# Reading the interface of a minibinder against a Spirosoma LuxR-family regulator

The target is a LuxR-family transcriptional regulator from Spirosoma, possibly just one domain of it. The site is a largely helical patch with exposed leucines, bordered by loops.

Target sequence: MMQLPARLPVDGQYMTPRESEIVWLYAQGLSATQIAERLNVSSKTINRHCENIRARFGLRGYHALLQFALKIRPELEKWVNSPIKMGKLAY

Starting 88-residue minibinder: MAAVIASFRAQHRSLKAQFEDVAANLEVPPQTLSDMRGNLRGIAKTTRDLKTKPLTEREQEVNVQLVEILAKNVRDDVRKAREAAAAQ

The two are predicted to dock like this:
């Protein structure tokens, strides 16, 4: 599995691999429920990760996380399309 | 951009009317009503920002995508509410 680089393009802040997956799926237009289903976890787990992401990046306002995901989508696409998968995706 | 904003205002008006219909006439879970209400509010605010704020081209693109996703989510919630009512 390719991993998001250790920093985000905005401020050098970092996301865990799970957080990067969630943000990528939001940028694809998936709802929290669809993301939970895709990653085989509860919606409550997705909501907890989203709160952590919001707090870490100071995201404020209605739909701020989705707007953030769309903003960094080009960087996420590079991460997803890296020529080497480190085995995390097959995991 | 003027055409895109006009389209989004028309979609918002239509989706708000559909929301009001399902909220008044069907048994919709409270959380789903809350989600639709928030998404309608988001469509209106983001469309207003596209019209009034000095956005970069990238910021405009992001906000257009945001409205498209919020509108899709409202349409999906309306569809699910109507399907659930028909299945009784």
């Amino acid at each position: 599995m390719m991993q998001l680089p250790a920093r985000l393009p905005v401020d050098g802040q970092y996301m865990t691999p799970r957080e990067s997956e969630i943000v990528w799926l939001y940028a694809q237009g998936l709802s929290a429920t669809q993301i939970a289903e895709r990653l085989n976890v509860s919606s409550k787990t997705i909501n907890r990760h989203c709160e952590n992401i919001r707090a870490r990046f100071g995201l404020r306002g209605y739909h701020a996380l989705l707007q953030f995901a769309l903003k960094i989508r080009p960087e996420l696409e590079k991460w997803v399309n890296s020529p080497i998968k480190m085995g995390k995706l097959a995991y | 951009m003027a055409a895109v904003i006009a389209s989004f205002r028309a979609q918002h008006r239509s989706l708000k009317a559909q929301f009001e219909d399902v909220a008044a006439n069907l048994e919709v879970p409270p959380q789903t009503l809350s989600d639709m209400r928030g998404n309608l509010r988001g469509i209106a605010k983001t469309t207003r920002d596209l019209k009034t704020k000095p956005l970069t081209e990238r910021e405009q693109e992001v906000n257009v995508q945001l409205v498209e996703i919020l509108a899709k989510n409202v349409r999906d919630d309306v569809r699910k509410a109507r399907e659930a009512a028909a299945a009784q």

All structures and binding effects here are computed, so treat them as plausible estimates rather than measurements.

The binder's third helix supplies most of the starting interface. Binder Val62, Gln65, Leu66 and Ile69 surround target Leu70, and binder Arg58 hydrogen-bonds to the backbone of target Leu70 and Lys71. Both chains have a Leu66 and a Leu70, so watch which is meant.

## 1. p.Gln65Phe and p.Leu66Arg

Calculations indicate that p.Gln65Phe with p.Leu66Arg strongly disfavors complex formation. Originally, binder Gln65 rests on target Leu70, and binder Leu66 sits against target Leu66, Gln67 and Leu70. The variant cannot be placed reliably. Burying a charge among leucines is a likely cause, though this pair alone cannot establish it. The starting design stays.

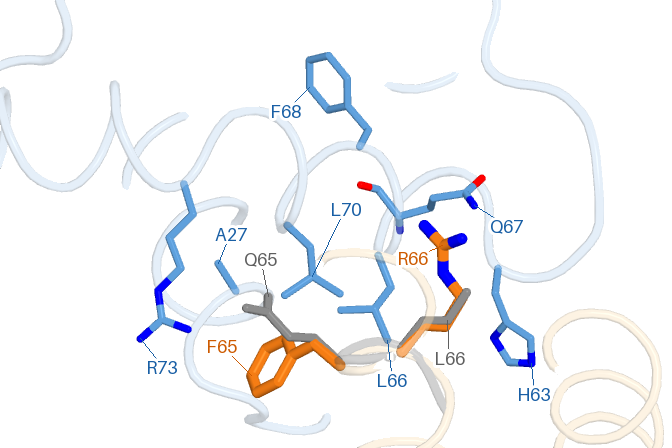
p.Gln65Phe and p.Leu66Arg laid onto the earlier pose, with old side chains gray, new ones orange, and target residues including Leu66, Gln67 and Leu70 blue. The close-ups each come from a single predicted structure, whose polar contacts are dashed; the description keeps to bonds found in a majority of the models.

## 2. p.Asn73His

When p.Asn73His is introduced, the predicted complex is tighter. Binder Asn73, on helix 3, has no lasting contact, whereas histidine lies against target Ser31. Binder Lys72 also gains a hydrogen bond to the backbone of target Gly29. The larger ring probably helps secure this loop, and the variant becomes the best design so far.

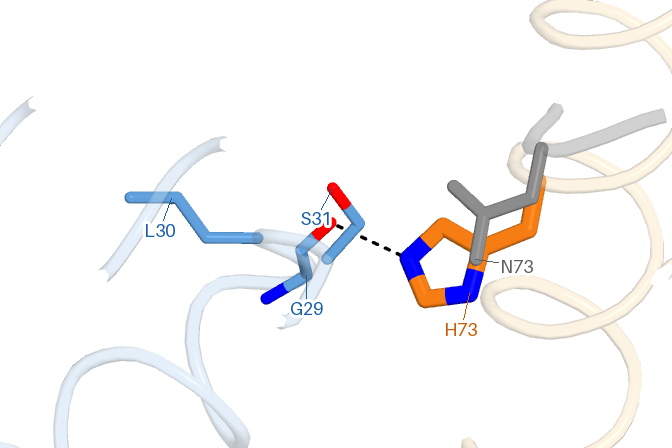
p.Asn73His beside target Gly29, Leu30 and Ser31.

## 3. p.Leu70Trp

The modelled effect of p.Leu70Trp on binding is strongly negative. Binder Leu70, on helix 3, leans on target His63. Tryptophan keeps that contact, hydrogen-bonds to the histidine and reaches target Leu66, while the binder's Gly38 backbone also bonds to target His63. However, the hydrogen bonds from binder Asn39 to target His63 and binder Asn63 to target Gln67 disappear. The bulky ring seems to disrupt more than it adds, so leucine stays.

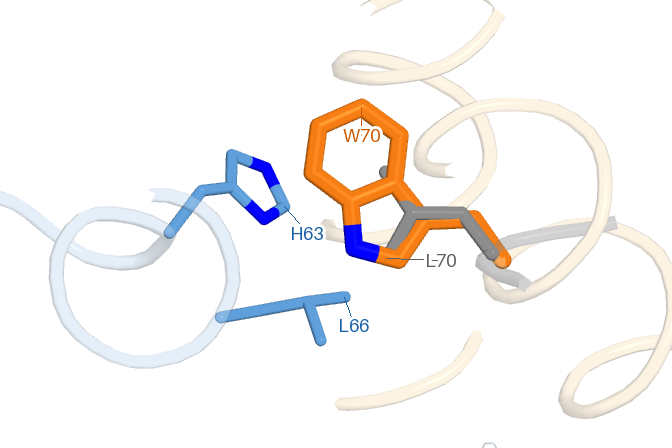
p.Leu70Trp with target His63 and Leu66.

## 4. p.Leu70Tyr

The change p.Leu70Tyr is expected to make binding weaker. Like tryptophan, tyrosine hydrogen-bonds to target His63 and reaches target Leu66, and binder Asn39 and Asn63 again lose their bonds. This suggests that large aromatics here disturb the surrounding polar contacts. Leucine is kept.

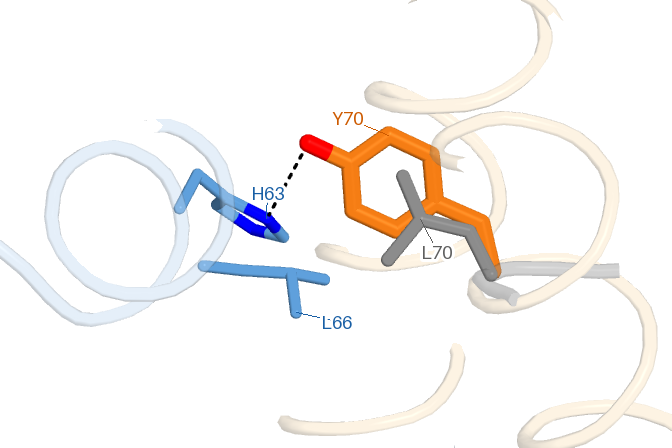
p.Leu70Tyr with target His63 and Leu66.

## 5. p.Glu59Ser and p.His73Glu

By calculation, p.Glu59Ser with p.His73Glu greatly disfavors complex formation. Binder Glu59, on helix 3, has no persistent target contact, while His73 touches target Ser31. No trustworthy pose emerges for the variant. Trading the ring for a carboxylate beside that loop may be responsible, but serine could also weaken the helix. Neither change is kept.

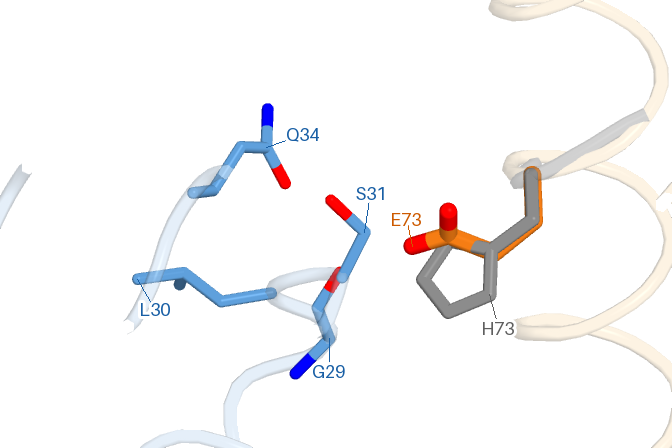
p.His73Glu laid onto the earlier pose, near target Gly29, Leu30, Ser31 and Gln34.

## 6. p.Gly38Gln

With p.Gly38Gln introduced, the modelled complex is tighter. Binder Gly38, on helix 2, only grazes target Tyr62 and His63. Glutamine rests against target Tyr62, and binder Asp35 gains a hydrogen bond to that tyrosine, although binder Asn63 loses its bond to target Gln67. Giving the aromatic ring a side chain to lie against plausibly outweighs the loss. This change joins His73 in the best design so far.

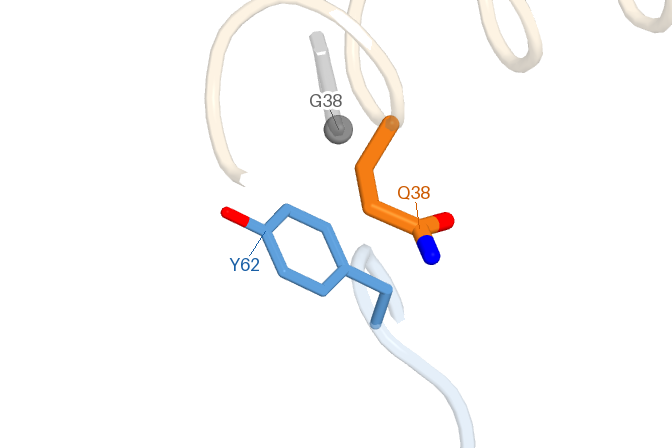
p.Gly38Gln beside target Tyr62.

## 7. p.Ile69Val

The predicted effect of p.Ile69Val is about neutral. Binder Ile69 touches target Gly29, Leu66 and Leu70. Valine, a carbon shorter, no longer reaches target Leu70 but retains the rest, so that reach appears dispensable. Isoleucine stays.

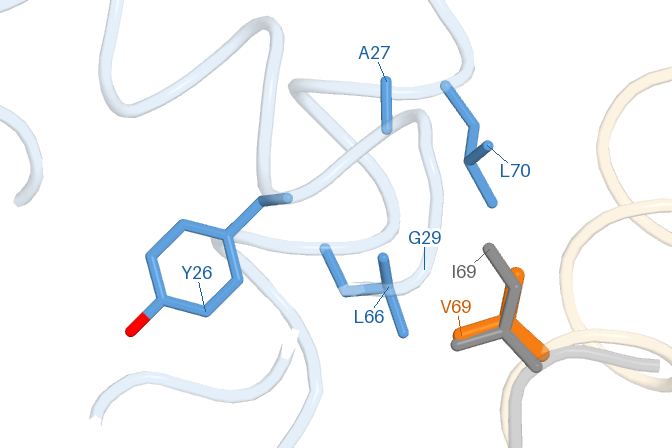
p.Ile69Val among target Tyr26, Ala27, Gly29, Leu66 and Leu70.

## 8. p.Leu66Ile

The change p.Leu66Ile makes predicted binding weaker. Isoleucine keeps leucine's contacts with target Leu66 and Gln67 but loses target Leu70. The hydrogen bonds from binder Asp35 to target Tyr62 and binder Lys72 to target Gly29 also go. Branching closer to the backbone probably fits this central spot less well, and the change is dropped.

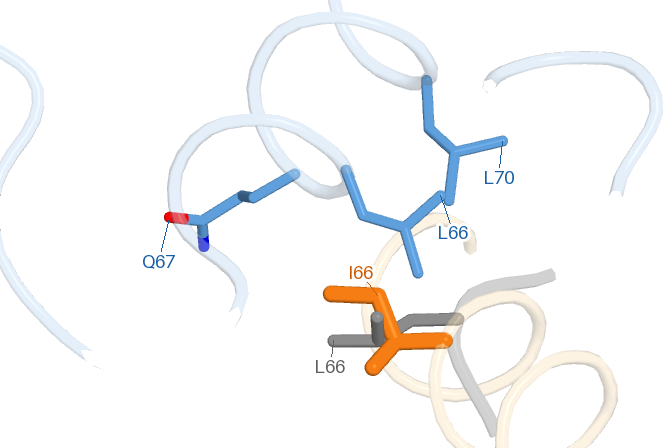
p.Leu66Ile with target Leu66, Gln67 and Leu70.

## 9. p.Asn39Ser

Calculations indicate that p.Asn39Ser disfavors complex formation. Binder Asn39, on helix 2, hydrogen-bonds to target His63, which serine scarcely reaches. Binder Asn63 regains its bond to target Gln67, but binder Lys72 loses its bond to target Gly29. Serine is presumably too short to do asparagine's job, so Asn39 remains.

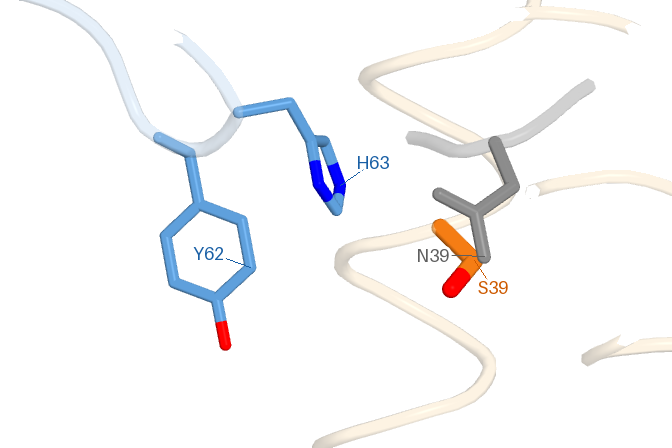
p.Asn39Ser near target Tyr62 and His63.

## 10. p.Ile69Trp

When p.Ile69Trp is introduced, the computed complex is much weaker. Tryptophan retains contact with target Gly29 and Leu66, loses target Leu70, and lies against target Tyr26 while hydrogen-bonding to its backbone. These contacts don't explain the drop, since valine also loses target Leu70 at little cost. The ring may simply be too large, and it is not kept.

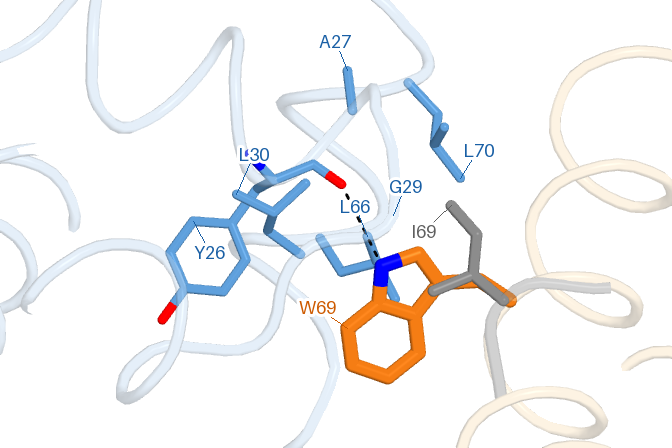
p.Ile69Trp among target residues including Tyr26, Gly29, Leu66 and Leu70.

## 11. p.Gln65Phe

The effect of p.Gln65Phe alone is predicted to be roughly neutral. Phenylalanine rests on target Leu70 just as glutamine does, so extra hydrophobicity seems to buy little here. This points to Arg66 as the problem in variant 1, although the background now differs. Glutamine stays.

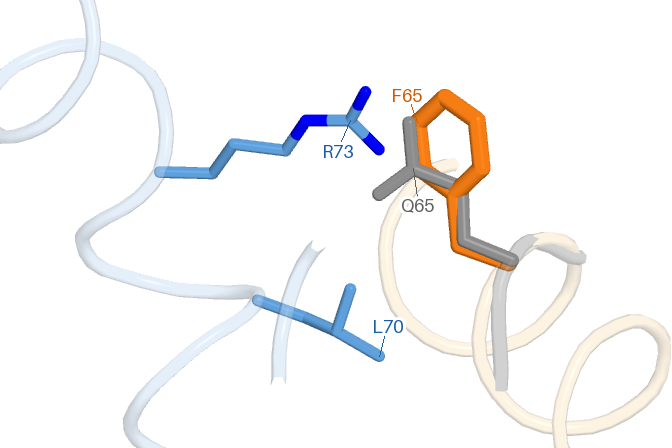
p.Gln65Phe with target Leu70 and Arg73.

## 12. p.Val4Thr and p.Leu66Phe

Together, p.Val4Thr and p.Leu66Phe make modelled binding stronger. Binder position 4, on helix 1, has no sustained target contact either way. Binder Phe66 keeps leucine's contacts with target Leu66, Gln67 and Leu70 and extends to target His63. The broad ring plausibly covers this patch more fully, but a contribution from Thr4 cannot be excluded. Both enter the best design so far.

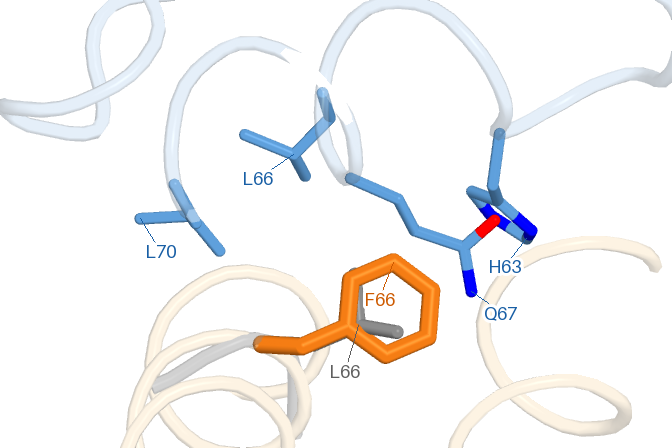
p.Leu66Phe with target His63, Leu66, Gln67 and Leu70.

## 13. p.Gln38Gly and p.Phe66Leu

In the calculations, p.Gln38Gly with p.Phe66Leu disfavors complex formation. Glycine gives up the packing against target Tyr62, and leucine no longer reaches target His63. Thr4 is still present and apparently cannot compensate, though the cost cannot be divided between the reversions. Gln38 and Phe66 stay.

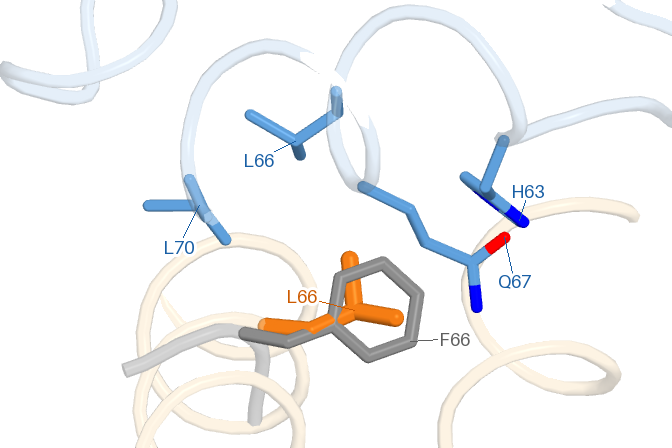
p.Phe66Leu with target His63, Leu66, Gln67 and Leu70.

## 14. p.Gln38Asn and p.Lys72Leu

With p.Gln38Asn and p.Lys72Leu introduced, the predicted complex is about as tight as before. Asparagine still lies against target Tyr62. Leucine cannot make lysine's hydrogen bond to the target Gly29 backbone and only brushes that residue, but binder His73 now bonds there, which may compensate. Neither change is adopted.

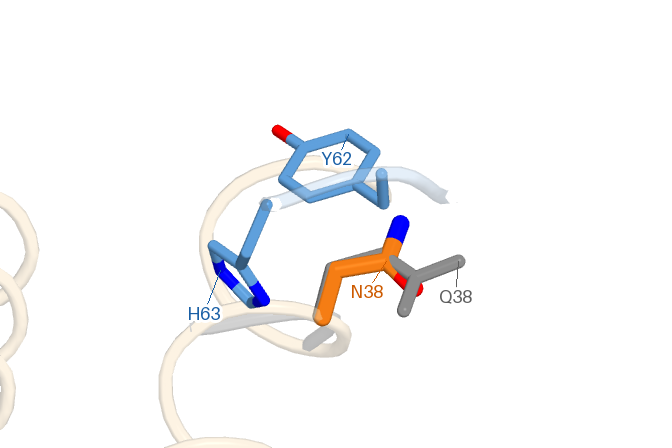
p.Gln38Asn near target Tyr62 and His63.

## 15. p.Gln38Ser

The computed effect of p.Gln38Ser on binding is essentially neutral. Serine preserves glutamine's contact with target Tyr62, suggesting that even a small side chain supplies what glycine lacks. Glutamine is retained.

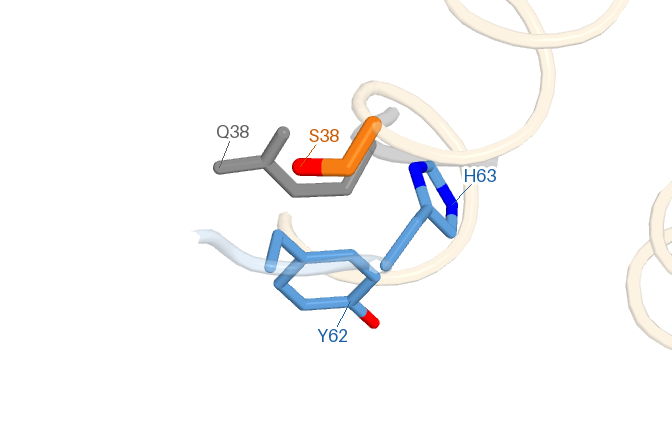
p.Gln38Ser near target Tyr62 and His63.

## 16. p.Ala71Leu

The change p.Ala71Leu leaves expected binding much the same. Neither residue at this helix 3 position steadily engages the target, which probably explains the indifference. Binder Val62 picks up a contact with target Lys71 without evident benefit, and alanine stays.

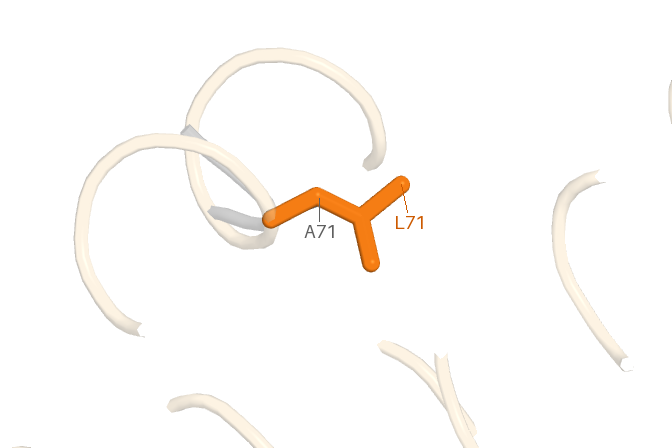
p.Ala71Leu, with no target residue close enough to draw.

## 17. p.Phe66Ala

Calculations indicate that p.Phe66Ala disfavors complex formation. Alanine touches only target Leu66, giving up target His63, Gln67 and Leu70. Binder Val62 and Asn63 now engage target Gln67, and binder Leu70 meets target Leu66, but binder Asp35 and Lys72 lose their hydrogen bonds to the target's loops. The neighbors apparently cannot replace a large central side chain, so Phe66 remains.

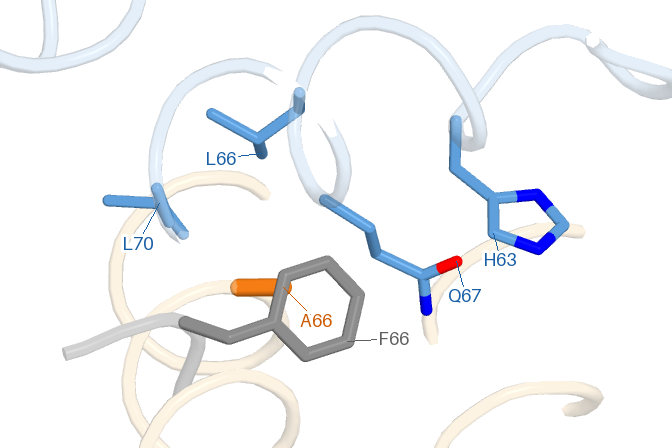
p.Phe66Ala with target His63, Leu66, Gln67 and Leu70.

## 18. p.Ile69Val alongside Phe66

When p.Ile69Val is introduced into the design carrying Thr4 and Phe66, the modelled complex is about equally tight. Valine again holds target Gly29 and Leu66 while losing target Leu70, so the tolerance seems to hold with either leucine or phenylalanine at binder position 66. Isoleucine is kept.

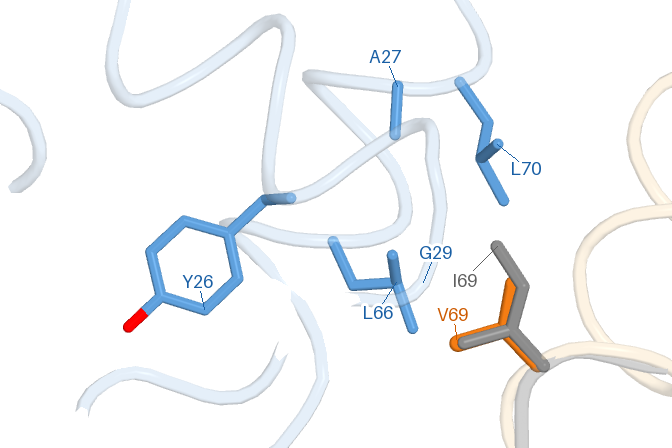
p.Ile69Val among target Tyr26, Ala27, Gly29, Leu66 and Leu70.

## What the predictions favor

The best design overall is variant 12, carrying p.Val4Thr, p.Gly38Gln, p.Leu66Phe and p.Asn73His. Its predicted binding is far better than the starting design's, and its interface is modelled with confidence.

Final sequence: MAATIASFRAQHRSLKAQFEDVAANLEVPPQTLSDMRQNLRGIAKTTRDLKTKPLTEREQEVNVQFVEILAKHVRDDVRKAREAAAAQ

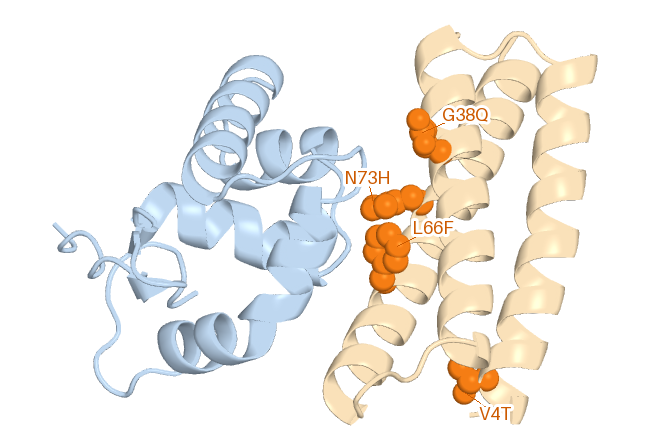
The whole final complex, with the target pale blue, the binder pale orange and side chains that differ from the start as orange spheres.

The predictions favor a hydrophobic center on binder helix 3, covering target Leu66 and Leu70. At binder position 66, phenylalanine (introduced together with Thr4) fares best. Isoleucine falls short of leucine there, and alanine of phenylalanine. Binder position 69 suits isoleucine or valine, and position 70 prefers leucine to the aromatics tried. Binder positions 65 and 71 tolerate the larger hydrophobic residues tested, while Arg58 and Val62 contact the target but are never varied.

Around that center, the predictions favor engaging the target's loops: a side chain such as glutamine or serine at binder position 38 against target Tyr62, asparagine at 39 bonding to target His63, and histidine at 73 against target Ser31. Binder Asp35 and Lys72 add hydrogen bonds, though the lysine appears replaceable.

On the binder, the predictions argue against glycine at 38, serine at 39, tryptophan at 69, and tryptophan or tyrosine at 70, even where those rings add hydrogen bonds. Arginine at 66 and glutamate at 73 are probably also best avoided, though each is seen only alongside another change.